Designing a minibinder against a Brassicaceae FBD domain protein

A phenylalanine on a helix near the N-terminus was the most distinctive residue of the site on this target, an FBD domain-containing protein from Brassicaceae. All structures and outcomes described here were computed, not measured.

Target sequence: MSNIKSLHLSPDSLEVFYFCCDSLPVLNKLLNLSIESDEEKGWQVMPRLLNNSPNLQTLVIKGLVHRVTDKCGDACACICEKERETLCCLSKCRVKVLEISGYGGSRGELKQMRHFLGKLECLEAVRVCVEEDSNYLRANLMTLPRVSSKCDIRFI

Starting 66-residue binder: QKTTVFYLDPKNFMKFLRKLFGGVNEKKFKKFFKKKGIKTVKVEISDDDDMHLYIFIEPDFEEEKN

In silico complex, binder last:
């Protein structure tokens, strides 16, 4: 039962794991994490999920727009002051594949993508599904700095 | 490949979470589910050796669409 290889969580299930579970076990077998976002639901559980998934390879995020809170650690691009706080999850995260769907190209979404590309040191592939394809959206993403030199960004 | 779909009421979902993840706070869980009015959780599990787990919680607001 503890051999979870893939886990998908809807927006309300993300909140259940944060508000109703006092802790998470280490998910040693978890290779694929997929989350759905909702603009009214937070990512507060993301530090726990990522920090308890040491072998995670693929992170799928279905929508970048979410409720920003001060509890999401370095998972969110949201608050300058949290750089001084020590709840790190992305800087220790060794995912190789990041897949984003529902990308609309807003400033907040671009800021979040810049944050992911600046923190995820082991990325090999970034796959972005855009709502409406445009050269402007592609150019804005392709010019973002990448901490991983082998990171390849593709649009799907 | 075998996919099994379970539709769990909150009580059985809490037991499921406890077995799988531990650490479920029963008082917080009951309060959360009562506040949201959630009656059913869909859990999809696929496979033989390794588990692929999909958890979907949907609120009951669609009763008024008719």
């Amino acid at each position: 039962m503890s051999n979870i290889k893939s886990l998908h969580l809807s927006p309300d299930s993300l909140e259940v794991f944060y508000f109703c579970c006092d802790s998470l076990p280490v998910l040693n077998k978890l290779l694929n994490l997929s989350i759905e976002s909702d603009e009214e639901k937070g990512w507060q559980v993301m530090p726990r999920l990522l920090n308890n998934s040491p072998n995670l390879q693929t992170l799928v995020i279905k929508g970048l727009v979410h409720r920003v809170t001060d509890k999401c650690g370095d998972a969110c691009a949201c608050i300058c002051e949290k750089e001084r706080e020590t709840l790190c999850c992305l800087s220790k995260c060794r995912v190789k594949v990041l897949e984003i769907s529902g990308y609309g190209g807003s400033r907040g979404e671009l800021k979040q993508m810049r944050h992911f590309l600046g923190k995820l040191e082991c990325l090999e592939a970034v796959r972005v599904c855009v709502e409406e394809d445009s050269n402007y959206l592609r150019a804005n993403l392709m010019t973002l700095p990448r901490v991983s030199s082998k990171c390849d960004i593709r649009f799907i | 490949q075998k996919t099994t779909v379970f539709y769990l009421d909150p009580k059985n979902f809490m037991k499921f979470l406890r077995k799988l993840f531990g650490g479920v706070n029963e008082k917080k869980f009951k309060k959360f589910f009562k506040k949201k009015g959630i009656k059913t959780v869909k859990v999809e599990i696929s496979d033989d050796d390794d588990m692929h787990l999909y958890i979907f919680i949907e609120p009951d607001f669609e009763e008024e669409k008719n």

In the starting model, the binder's Leu17, Phe21 and Ile55 gathered around that residue, the target's Phe17. The binder's third strand paired with the target's Lys5 to Ser10, and its second helix lay against the target's helix. Each mutant was made from the working design, the best so far. Substitutions always refer to the binder.

1. As for F21L/V24Y, the binder ended up with weaker predicted binding. In the first helix, Phe21 had touched the target's Ile4, Phe17, Pro25 and Leu27; the smaller leucine gained Leu24 but lost Ile4 and Leu27. Loop position 24 only grazed the target with either side chain. Poorer filling of the hydrophobic patch was a plausible cause, although neither substitution was tested alone.

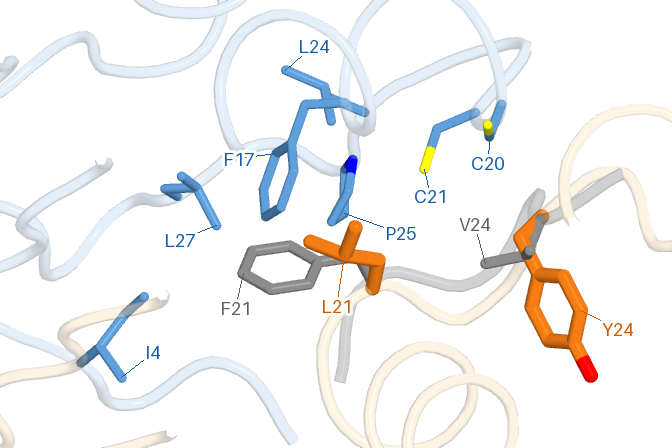
F21L/V24Y near the target's Ile4, Phe17, Pro25 and Leu27, with old side chains gray, new ones orange and target residues blue. The close-ups each come from a single predicted structure, whose polar contacts are dashed; the text goes by what most predictions agree on, which may be fewer bonds.

2. When I55P was introduced, the prediction was impaired binding. Ile55, in the third strand, had made backbone hydrogen bonds with the target's His8 and Ser10 and packed against Leu9, Ser13 and Phe17. Proline, which has no backbone NH, lost that pairing and kept only the Leu9 packing and a hydrogen bond to Ser13.

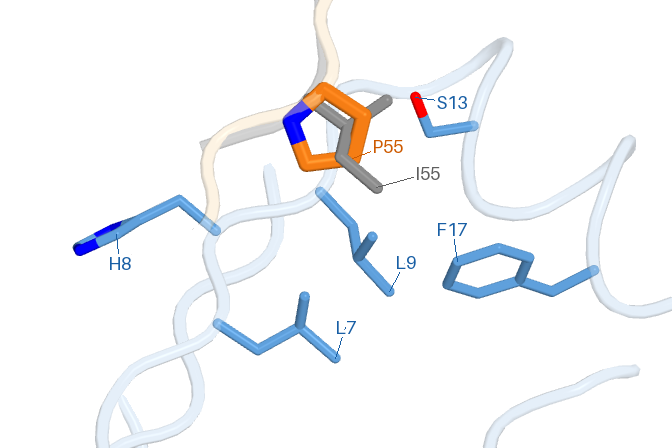
I55P beside the target's His8, Leu9, Ser13 and Phe17.

3. P59D was predicted to bind more tightly and became the working design. This loop substitution put a negative charge near the target's Asp12, hardly an advantage in itself. However, the binder's Asp60 and the backbone of Ile55 gained hydrogen bonds to the target's Ser10, suggesting that removing proline let the loop settle against the target.

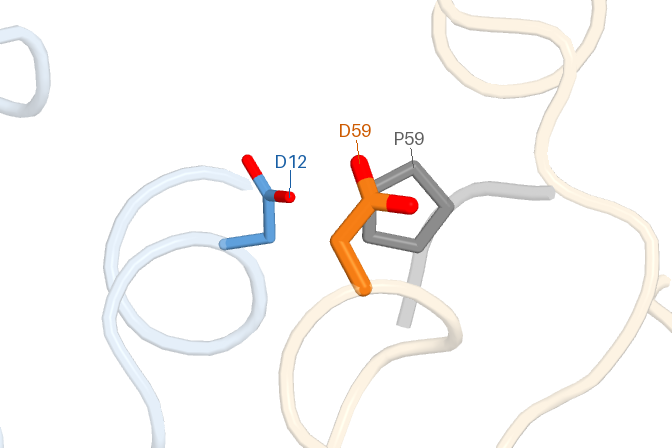
P59D near the target's Asp12.

4. With K28Y/I57R, modelled binding ended up far worse. Tyrosine in the second helix gave up the salt bridge from Lys28 to the target's Asp22. In the third strand, Ile57 had packed against the target's Asp12, Ser13 and Val16, with a backbone hydrogen bond to Ser10. Arginine traded all this for a salt bridge to Asp12, approached the target's like-charged Lys41, and apparently displaced the binder's Lys36 from Asp12. The individual effects could not be separated.

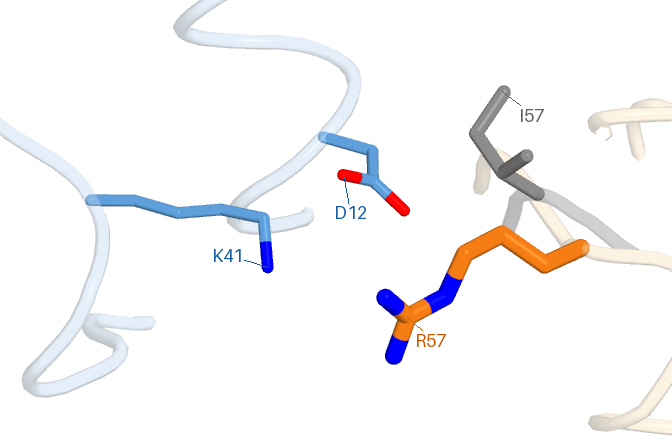
I57R with the target's Asp12 and Lys41, the old binder overlaid on the new pose.

5. Introducing M51I left expected binding essentially unchanged, and methionine was retained. Isoleucine preserved the third strand's backbone pairing with the target's Lys5 and Ser6 and the packing on Ile4, while also touching Asn3. Either hydrophobic side chain seemed to serve.

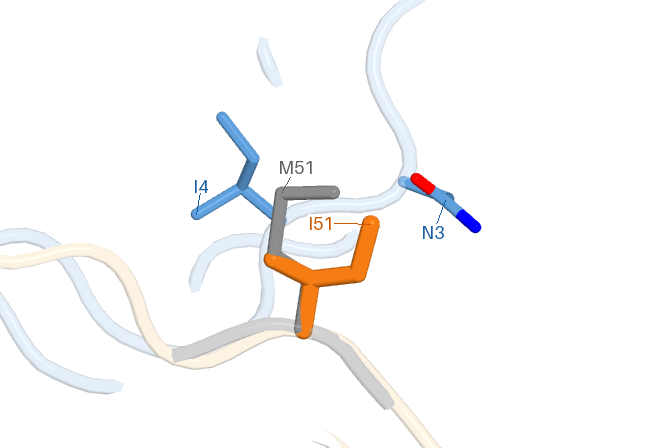
M51I beside the target's Asn3 and Ile4.

6. K28Q/D49G probably bound more tightly in the model and became the new working design. Glutamine surrendered the salt bridge to the target's Asp22, which was evidently dispensable here. Loop residue Asp49 had made no steady contact and glycine merely brushed the target's Asn3, but the binder's Met51 gained a backbone hydrogen bond with Asn3. Glycine's flexibility may have extended the strand pairing, though neither substitution could be credited alone.

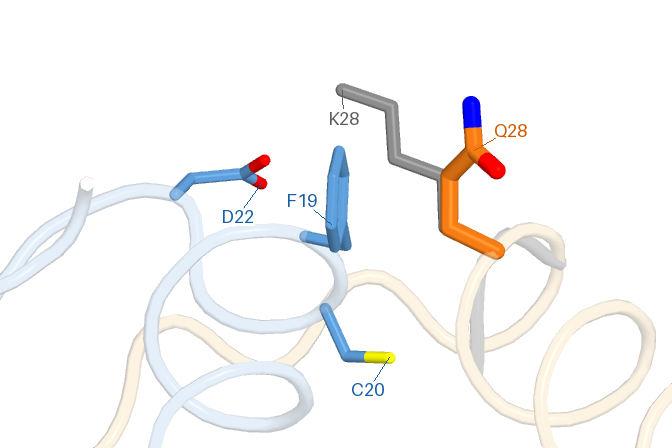
K28Q near the target's Phe19, Cys20 and Asp22.

7. As for I55P on this new background, predicted binding ended up far weaker. Pairing with the target's His8 and Ser10 disappeared again, as did packing on Leu9 and Phe17, leaving proline against Asp12 and Ser13. The binder shifted, and its Gly49 now paired with the target's Lys5 and Ser6, suggesting that the strand had slipped out of register.

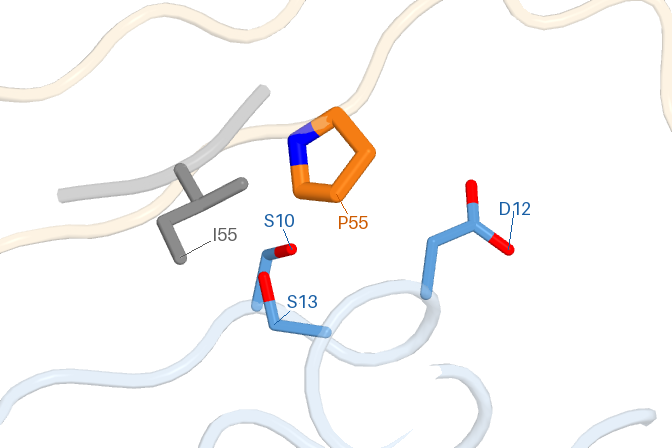
I55P with the target's Ser10, Asp12 and Ser13, the old binder overlaid on the new pose.

8. When L53F was introduced, the computed verdict was impairment. This third-strand position kept its backbone pairing with the target's Ser6 and His8 but lost its packing on Leu7, while the binder's Met51 lost contact with the target's Ile4. The ring was probably too bulky for a space that suited leucine.

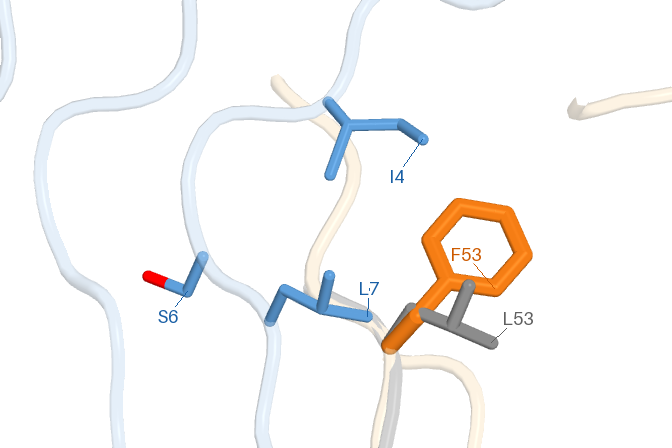
L53F beside the target's Ile4, Ser6 and Leu7.

9. M51I/D60E was predicted to be about level with the working design and was not adopted. Isoleucine kept the packing on the target's Ile4 but lacked the backbone bond to Asn3. In the loop, glutamate retained aspartate's contacts with the target's Ser10 and reached the backbone of Asp12, at the price of bringing like charges together. The binder's Lys36 also lost its salt bridge to Asp12. Gains and losses may have cancelled.

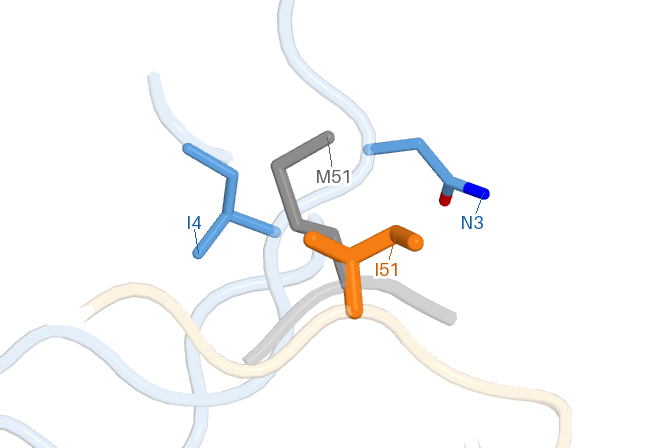
M51I near the target's Asn3 and Ile4.

10. With V5T/F56L, the binder ended up binding less well in the prediction. Position 5, in the first strand, had no steady target contact before or after. Phe56, in the third strand, had packed on the target's His8, which leucine scarcely reached, and the binder's Phe32 lost the target's Phe19. An aromatic ring may suit the histidine better, but threonine could also have disturbed the binder's fold.

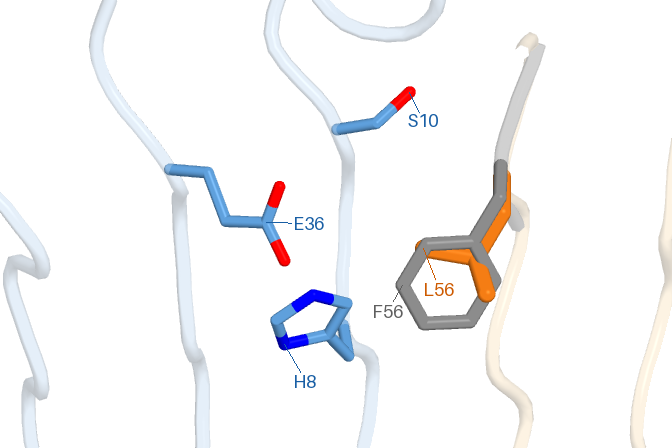
F56L near the target's His8, Ser10 and Glu36.

11. Introducing F29N severely impaired modelled binding. Asparagine in the second helix still touched the target's Cys20, but the binder's Lys36 lost its salt bridge to the target's Asp12, and Met51 its backbone bond to Asn3. Replacing a large hydrophobic residue with a small polar one may have loosened the packing that positioned this helix.

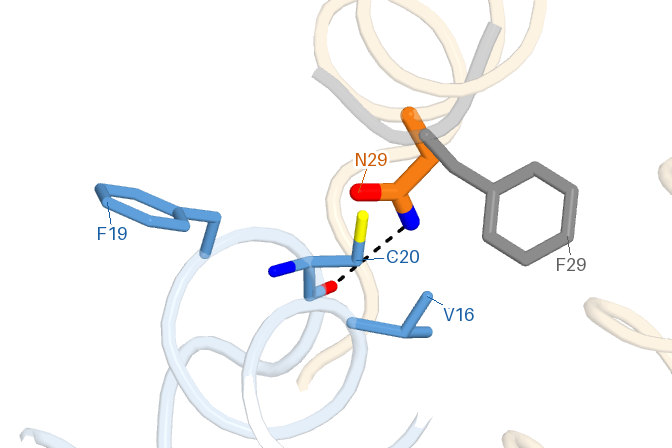
F29N with the target's Val16, Phe19 and Cys20.

12. D50T was probably a looser binder, by prediction, than the working design. Both side chains packed on the target's Lys5 from the loop, so the contacts did not explain the result. Aspartate's charge may have complemented the lysine, although no salt bridge was seen.

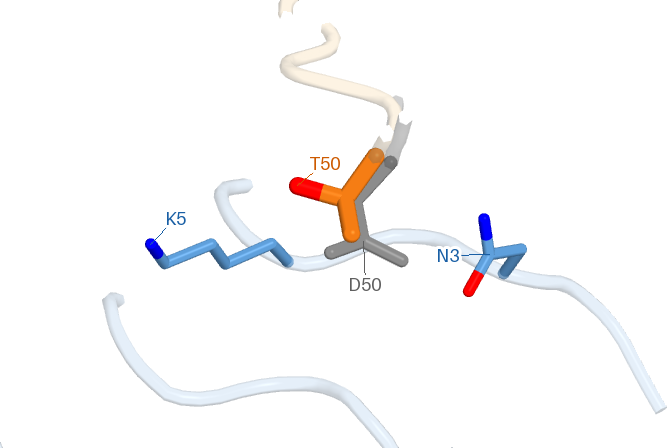
D50T near the target's Asn3 and Lys5.

13. As for D50E/I55T, expected binding ended up worse. Glutamate lay against the target's Ser6 instead of Lys5. Threonine packed only on the target's Asp12, losing isoleucine's strand pairing and hydrophobic contacts, and the binder's Gly49 again paired with the target's Lys5 and Ser6. Threonine has a backbone NH, so the slippage hinted that the side chain at 55 also helped set the register, though D50E may have contributed.

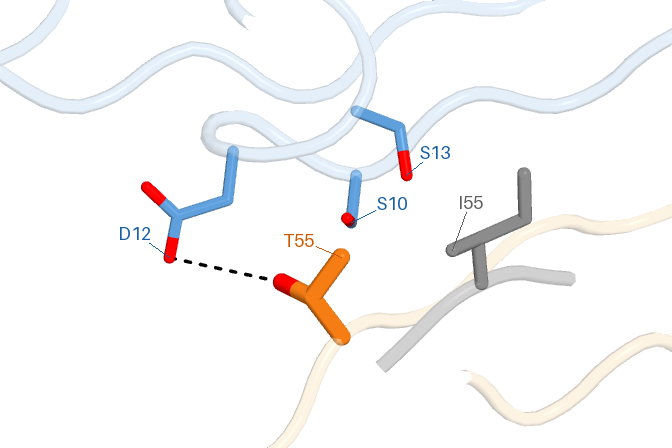
I55T with the target's Ser10, Asp12 and Ser13, the old binder overlaid on the new pose.

14. When M51H/I55E was introduced, the forecast was a large loss of binding. Histidine packed on the target's Ser6 instead of Ile4, and the binder's Asp50 took over the pairing with Lys5 and Ser6. Glutamate lost the contacts of Ile55 and only grazed the target's Ser10. A charge would be poorly accommodated beside the target's Leu9 and Phe17, but either substitution could have displaced the strand.

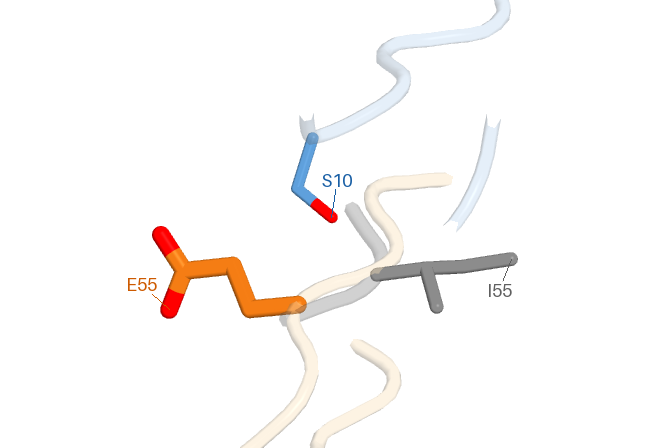
I55E near the target's Ser10, the old binder overlaid on the new pose.

15. G49L was predicted to bind more loosely. Leucine made no steady target contact, and the binder's Met51 lost its backbone bond to the target's Asn3. Since M51I/D60E had tolerated losing that bond, reduced loop flexibility may also have mattered.

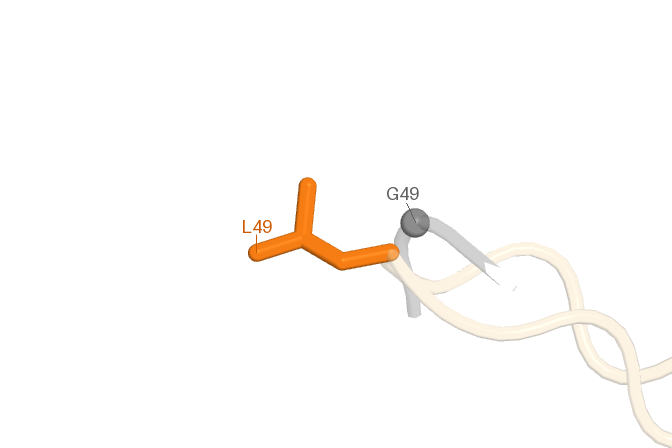
G49L, with no target residue close enough to be drawn.

16. With F13I, computed binding ended up far worse. Phe13, in the first helix, had only brushed the target's Val16, and isoleucine made no steady contact. The binder's Met51 lost its bond to the target's Asn3, while Asp50 gained a salt bridge to Lys5. These small changes did not explain so large an effect; the ring may have supported the binder's own core.

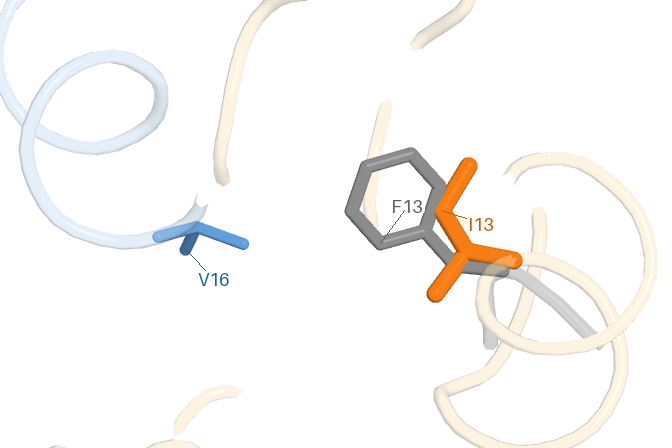
F13I near the target's Val16.

The best design overall was mutant 6, carrying K28Q/D49G/P59D. It had a confidently modelled interface and better predicted binding than the starting design.

Final sequence: QKTTVFYLDPKNFMKFLRKLFGGVNEKQFKKFFKKKGIKTVKVEISDDGDMHLYIFIEDDFEEEKN

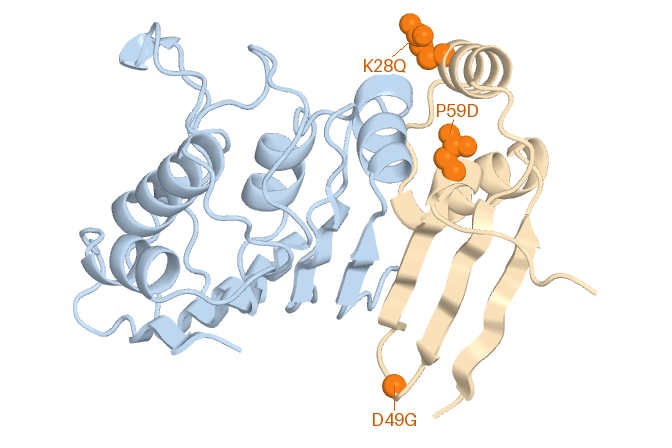
The final complex, with the target pale blue, the binder pale orange and the side chains that differ from the start as orange spheres.

For this target, the predictions favored a binder strand paired in register from the target's Asn3 to Ser10, with methionine or isoleucine at binder position 51, leucine at 53 and isoleucine at 55. They also favored phenylalanine at binder positions 13 and 29 and, less certainly, Phe21 over the target's Phe17 patch, Phe56 against its His8 and Ile57 against its Val16. In the flanking loops they preferred glycine at 49 and aspartate at 50 and 59, with an acidic residue at 60 reaching the target's Ser10. A salt bridge to the target's Asp22 appeared unnecessary. They argued against proline and probably polar residues at 55, extra bulk at 53, and trading hydrophobic packing for charge at 57.